# Side-chain substitutions in a nanobody against a DUF3822 protein

The target is a DUF3822 domain-containing protein from Sphingobacterium.

Target sequence: MKYTSKNFHLHYIPQYKLFVKADFLEDTLIVVDESNEVQAMFSYPTNEPDAEAIKLLGLPFQYVFVSLPVQSLVFIPAEVYQEENHPLYQTFLIDDHVERTQVYTLDNLQITASYQYDLLLYNRWRAIFPHAKFAADFQFILTEVQTYIPMQGTVLGAHFNNTQVELFGFKNGKFLFYNVFDINNVDDLNYFVLTTCQAFDLPIRLHKILISGVNVEHEYSIALSHFANRTEFLQTQVDLYADDEDIAKEANKFNIIATALLCVS

Starting nanobody, numbered sequentially along the chain: EVQLVESGGGLVQAGGSLRLSCAASGSNYRFFGSRWYRQAPGKQRELVASILSDGTTNYVDSVKGRFTISRDNAENTLYLQMNSLKPEDTAVYYCWDRDPDDPFKFYWGQGTQVTVSS

All structures and effects described here are computed predictions, untested by experiment.

1. R35V+F104G replaces binder Arg35, which pairs with target Glu144 and contacts Gln237, and binder Phe104, which sits among target Tyr104, Ala135, Gln139 and Phe140. Think of this mutant as a large downgrade to predicted binding. No reliable binding mode emerges, plausibly because a salt bridge and an aromatic anchor disappear together.

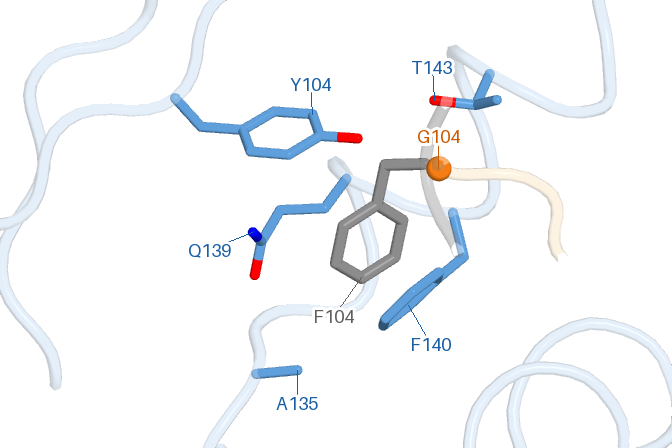
F104G beside target Tyr104, Ala135, Gln139 and Phe140, with the old side chain gray, the new residue orange and the target blue. The close-ups each come from a single predicted structure, whose polar contacts are dashed; only those that persist from model to model count as bonds in the text.

2. L52Q+D54N alters CDR2, where Leu52 rests against target Gln237 and Asp54 grazes target Glu34. Carrying both substitutions, the binder improves on the parent sequence in predicted binding, and the mutant becomes the new parent. Gln52 still meets target Gln237, while Asn54 has no lasting partner. Removing a negative charge near a glutamate may help, as may matching amide with amide.

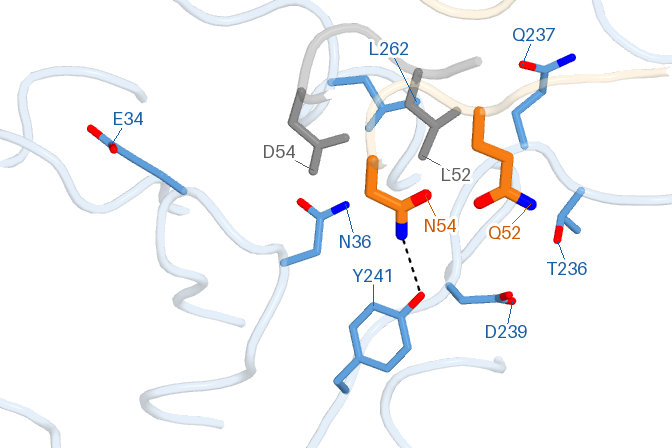
L52Q+D54N with target Glu34, Asn36 and Gln237.

3. R35T+D101E changes binder Arg35, now only brushing target Glu144, Thr147 and Gln237, and binder Asp101, at the edge of target Ser265. The computed verdict is reduced binding. Thr35 keeps only a faint contact with target Gln237, and Glu101 finds no steady partner. Losing a positive charge near target Glu144 may contribute.

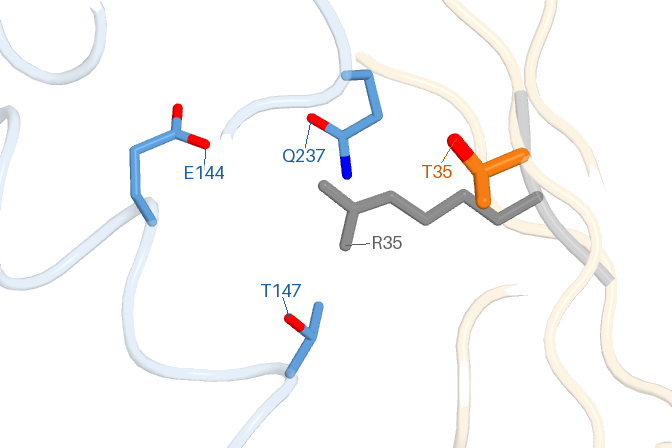
R35T with target Glu144, Thr147 and Gln237.

4. R98K+D102P alters CDR3, where Arg98 forms a salt bridge with target Glu144 and lies against Thr259, and Asp102 skims target Tyr104 and Cys263. Taken as a pair, the substitutions appear to disfavor modelled binding strongly. The mutant cannot be placed with confidence. Lysine preserves the charge, so its different shape or proline's restriction of the loop may be responsible.

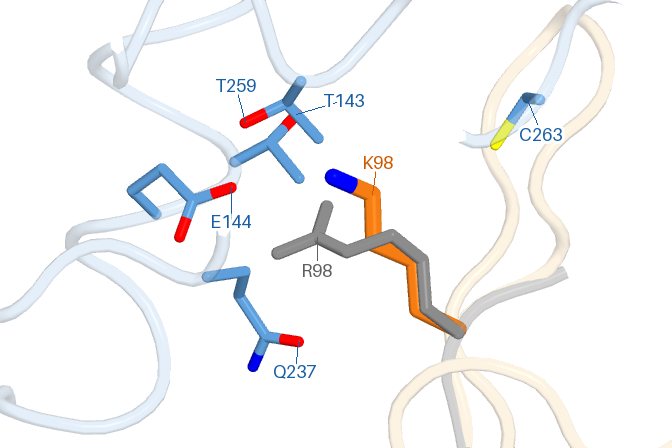
R98K, laid onto the parent's pose, with target Glu144 and Thr259.

5. R98E+K105D reverses the charges of binder Arg98, the partner of target Glu144, and binder Lys105, loosely adjoining target Tyr104 and Asp107. In their presence, predicted binding is greatly diminished. No convincing complex forms, probably because both new carboxylates would approach acidic target residues.

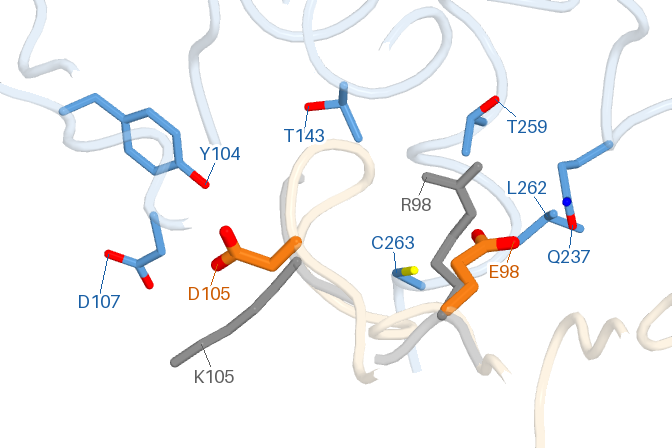
R98E+K105D, laid onto the parent's pose, with target Tyr104, Asp107 and Thr259.

6. F32L+R98H replaces CDR1's Phe32, which covers target Leu262 and Cys263, and the arginine paired with target Glu144. Incorporating them is expected to leave affinity about the same, and the parent sequence stands. Leu32 meets target Val264, while His98 gives up the salt bridge and leans on target Cys263. The ion pair thus seems dispensable here, perhaps offset by the new packing.

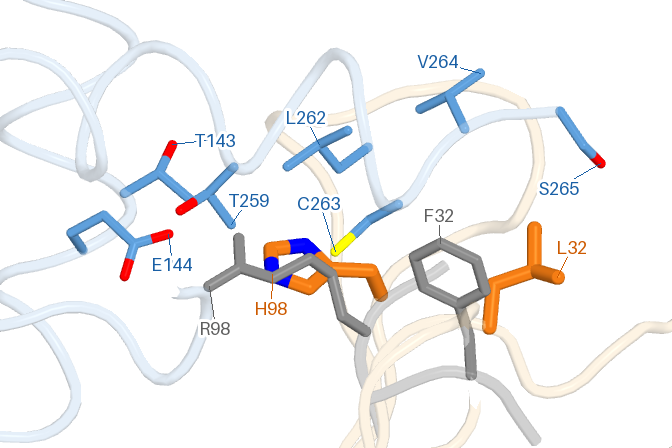
F32L+R98H with target Glu144, Leu262, Cys263 and Val264.

7. T56M+R98K changes CDR2's Thr56, just in reach of target Tyr241, and binder Arg98, against target Glu144 and Thr259. Think of the pair as a downgrade to modelled binding. Met56 settles against target Tyr241, and Lys98 keeps the salt bridge but loses target Thr259. Alongside the histidine mutant, this suggests that packing at position 98 matters as well as charge, although methionine may share the cost.

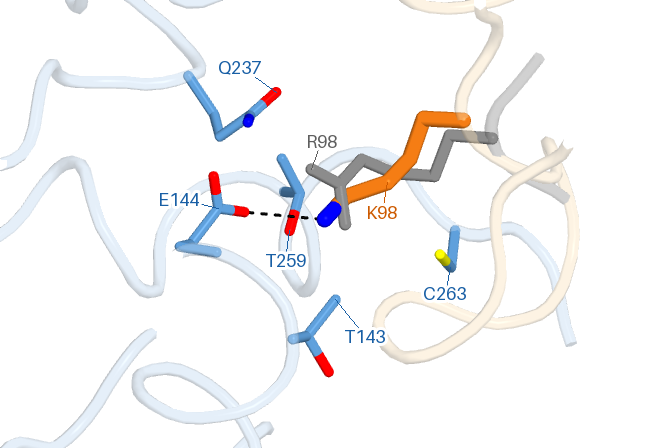
R98K with target Glu144, Thr259 and Cys263.

8. P103R+F104L replaces binder Pro103, against target Ala260 and Cys263, and binder Phe104, in a pocket that includes target Phe65, Tyr104 and Phe140. Carrying them, the binder is predicted to be severely impaired relative to the parent sequence. It has no dependable placement. Arginine may be too large and polar for the proline's niche, and leucine may underfill the pocket.

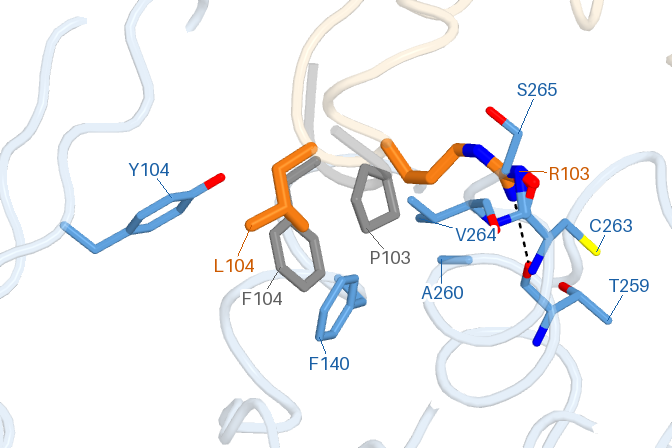
P103R+F104L with target Tyr104, Phe140, Ala260 and Cys263.

9. D102N+P103G changes binder Asp102, lightly touching target Tyr104 and Cys263, and the proline resting on target Ala260 and Cys263. The predicted verdict is sharply reduced binding. The model finds no clear orientation. Glycine removes both the proline's packing surface and its rigidity, which could loosen the loop presenting Phe104, though the lost charge may also count.

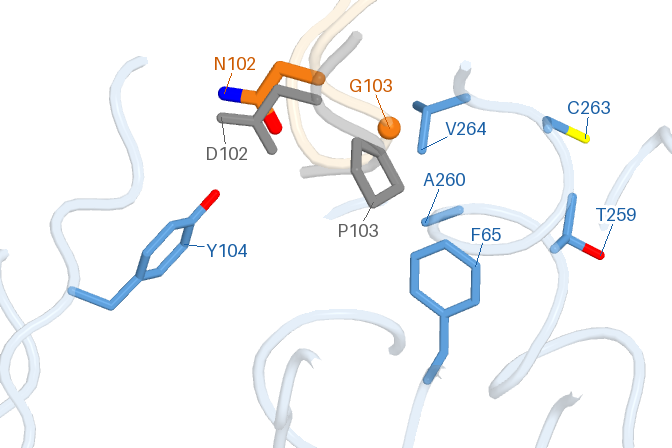
D102N+P103G with target Tyr104, Ala260 and Cys263.

10. R35Y+P100S replaces two lightly engaged binder residues, Arg35 near target Glu144, Thr147 and Gln237, and Pro100 near target Cys263. Taken together, they appear to weigh heavily against computed binding. No trustworthy complex results, which such faint contacts do not readily explain. Tyrosine's bulk, the missing charge or a more flexible CDR3 could contribute.

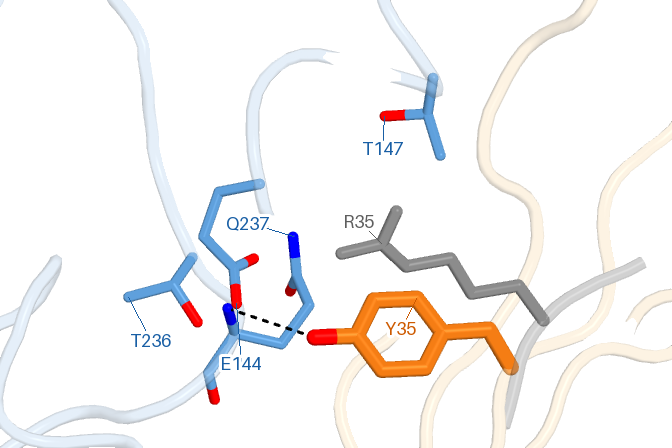
R35Y with target Glu144, Thr147 and Gln237.

11. D99G+D102E alters two CDR3 aspartates that graze target Cys263, the second also skirting target Tyr104. In the presence of these substitutions, modelled binding appears diminished. Gly99 remains marginal, Glu102 forms a salt bridge with target Lys133, and the binder shifts. Other contacts form, but Phe32 leaves target Cys263 and framework Tyr37 leaves target Thr147. The rearrangement may cost more than the new ion pair returns.

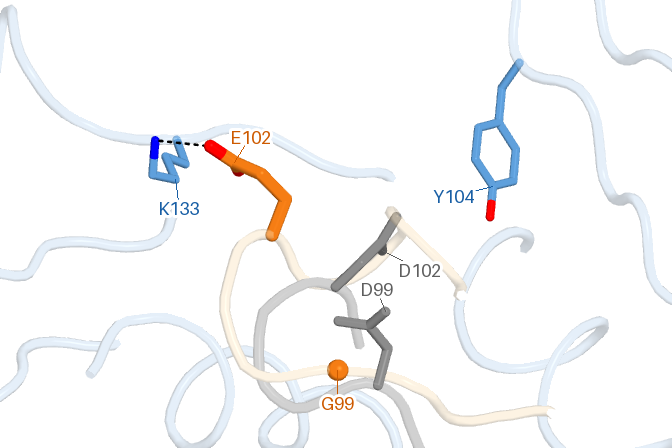
D99G+D102E with target Tyr104 and Lys133.

12. F32H+T56I changes binder Phe32, lying over target Leu262 and Cys263, and binder Thr56, on the fringe of target Tyr241. Incorporating them is predicted to boost affinity, and both join the parent sequence. His32 stays against target Cys263 and hydrogen-bonds to its backbone, while Ile56 contacts target Tyr241. Elsewhere, binder Lys105 gains a salt bridge with target Asp107. A ring that both packs and hydrogen-bonds may suit this site, and isoleucine adds nonpolar surface, but their contributions cannot be separated.

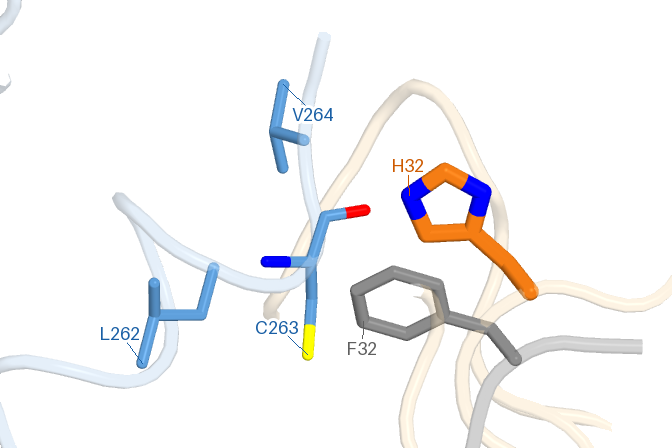
F32H with target Leu262, Cys263 and Val264.

13. R35H+F104A replaces binder Arg35, now salt-bridged to target Glu144 and hydrogen-bonded to Gln237, and binder Phe104, in the pocket at target Tyr104 and Phe140. Think of it as a major downgrade to expected binding. The binder's position becomes uncertain. Alanine presumably leaves the pocket empty, while histidine lacks arginine's reach and dependable charge.

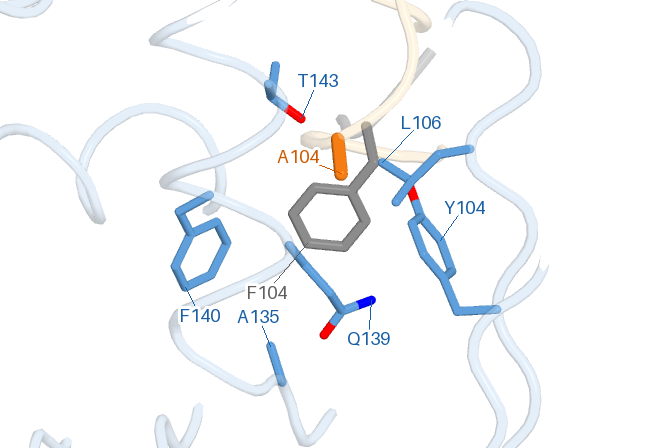
F104A with target Tyr104, Ala135, Gln139 and Phe140.

14. F31I+G33N alters two CDR1 residues that have no steady contact with the target. Carrying them, the binder surpasses the parent sequence in predicted binding and replaces it. Ile31 remains unengaged, but Asn33 reaches target Leu262. Binder His32 adds contact with target Val264, and binder Ser50 and Gln52 gain hydrogen bonds to target Gln237 as binder Arg35 loses its own. The pair may fill a gap and adjust how neighboring loops sit.

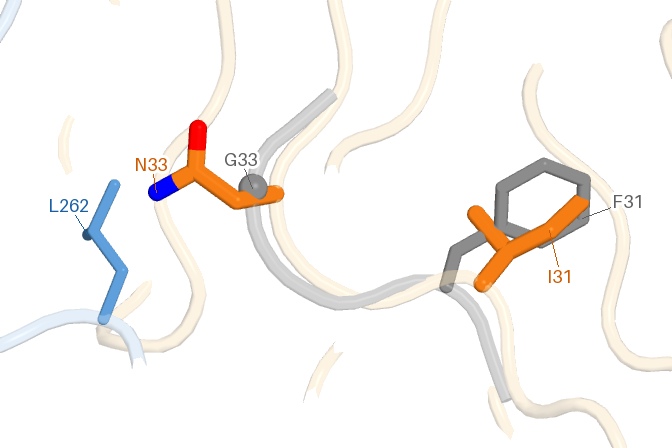
F31I+G33N with target Leu262.

15. I56V+F104Y trims binder Ile56, now only brushing target Ser35, Asn36 and Tyr241, and adds a hydroxyl to the ring lodged among target Tyr104, Ala135, Gln139 and Phe140. The modelled verdict is much weaker binding. No well-defined complex emerges. Since Ile56 touches so little, the likelier cause is a pocket unable to accommodate the hydroxyl.

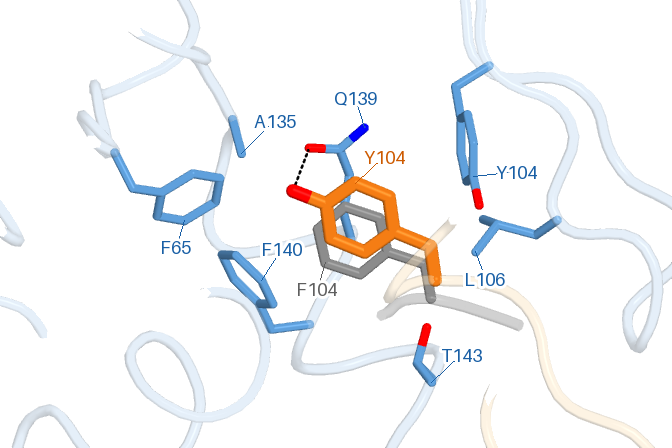
F104Y with target Phe65, Tyr104, Ala135 and Phe140.

16. I56L+F106R changes the same peripheral isoleucine and CDR3's Phe106, which lies across target Asn108, Thr143 and Gln146 and hydrogen-bonds to that asparagine through its backbone. Taken as a unit, the substitutions appear highly unfavorable to predicted binding. The mutant lacks a credible docking arrangement, perhaps because a flexible, charged side chain cannot reproduce the phenyl ring's fit.

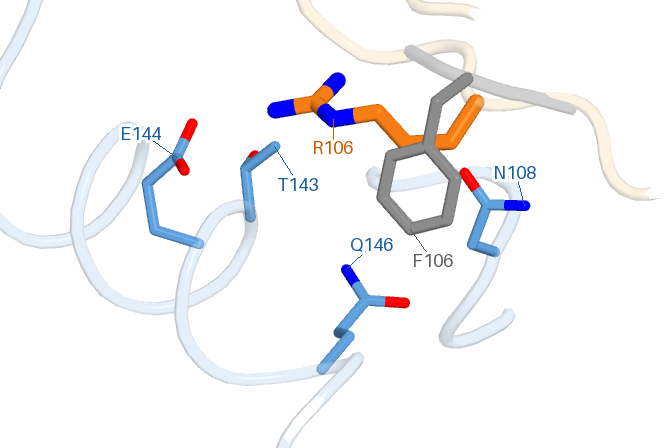
F106R, laid onto the parent's pose, with target Asn108, Thr143 and Gln146.

17. N54S+F106W replaces binder Asn54, glancing off target Glu34, Ser35 and Asn36, and the phenylalanine spanning target Asn108, Thr143 and Gln146. In their presence, computed binding appears drastically diminished. Again no secure placement is found. Tryptophan, like arginine, extends farther than phenylalanine and may not fit, although an effect of serine cannot be excluded.

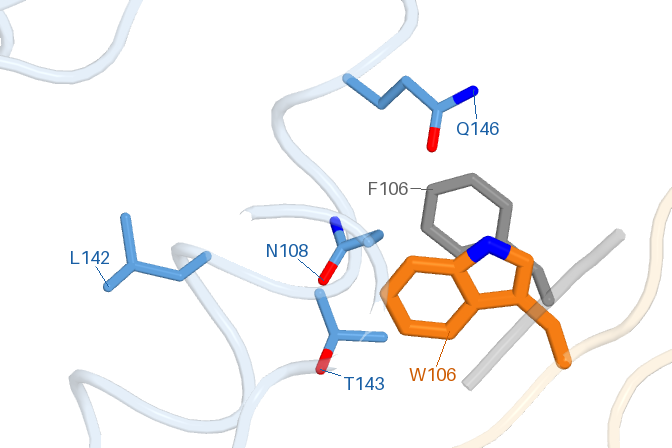
F106W with target Asn108, Leu142, Thr143 and Gln146.

The best design is mutant 14, which carries F31I+F32H+G33N+L52Q+D54N+T56I. It is predicted to bind far better than the starting nanobody, with moderate confidence in the modelled interface.

Final sequence: EVQLVESGGGLVQAGGSLRLSCAASGSNYRIHNSRWYRQAPGKQRELVASIQSNGITNYVDSVKGRFTISRDNAENTLYLQMNSLKPEDTAVYYCWDRDPDDPFKFYWGQGTQVTVSS

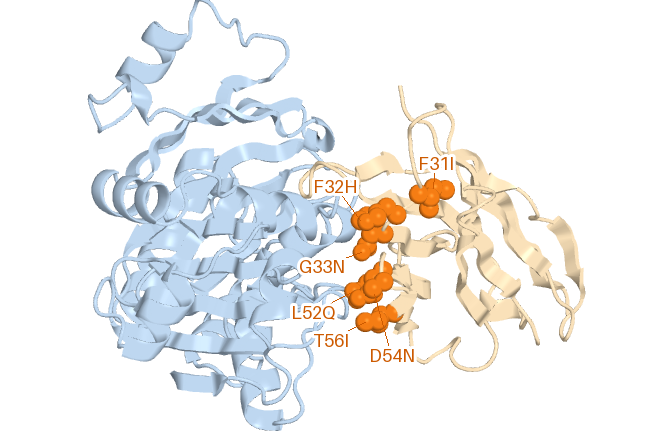
The final complex, with the target pale blue, the binder pale orange and side chains that differ from the start as orange spheres.

Against this target, the predictions favor a conserved CDR3 core: Pro103 against target Cys263, Phe104 in the pocket formed by target Tyr104, Ala135, Gln139 and Phe140, and Phe106 across target Asn108, Thr143 and Gln146. Every mutant altering this core fares far worse, though each carries two substitutions. Around it, the favored binder offers positive charge, with Arg35 and Arg98 facing target Glu144 and Lys105 facing target Asp107. Histidine is tolerated at binder position 98 alongside Leu32. Framework Tyr37 and Trp108, never varied, rest on target Thr147.

The predicted gains come from paired changes in CDR1 and CDR2. They favor His32 and Asn33 along target Leu262 to Val264, Gln52 by target Gln237, a neutral Asn54 near target Glu34, and possibly the isoleucines at binder positions 31 and 56. The predictions argue against resizing either core phenylalanine or making it more polar, replacing Arg35, putting acids at binder positions 98 and 105, and adding or removing prolines in CDR3.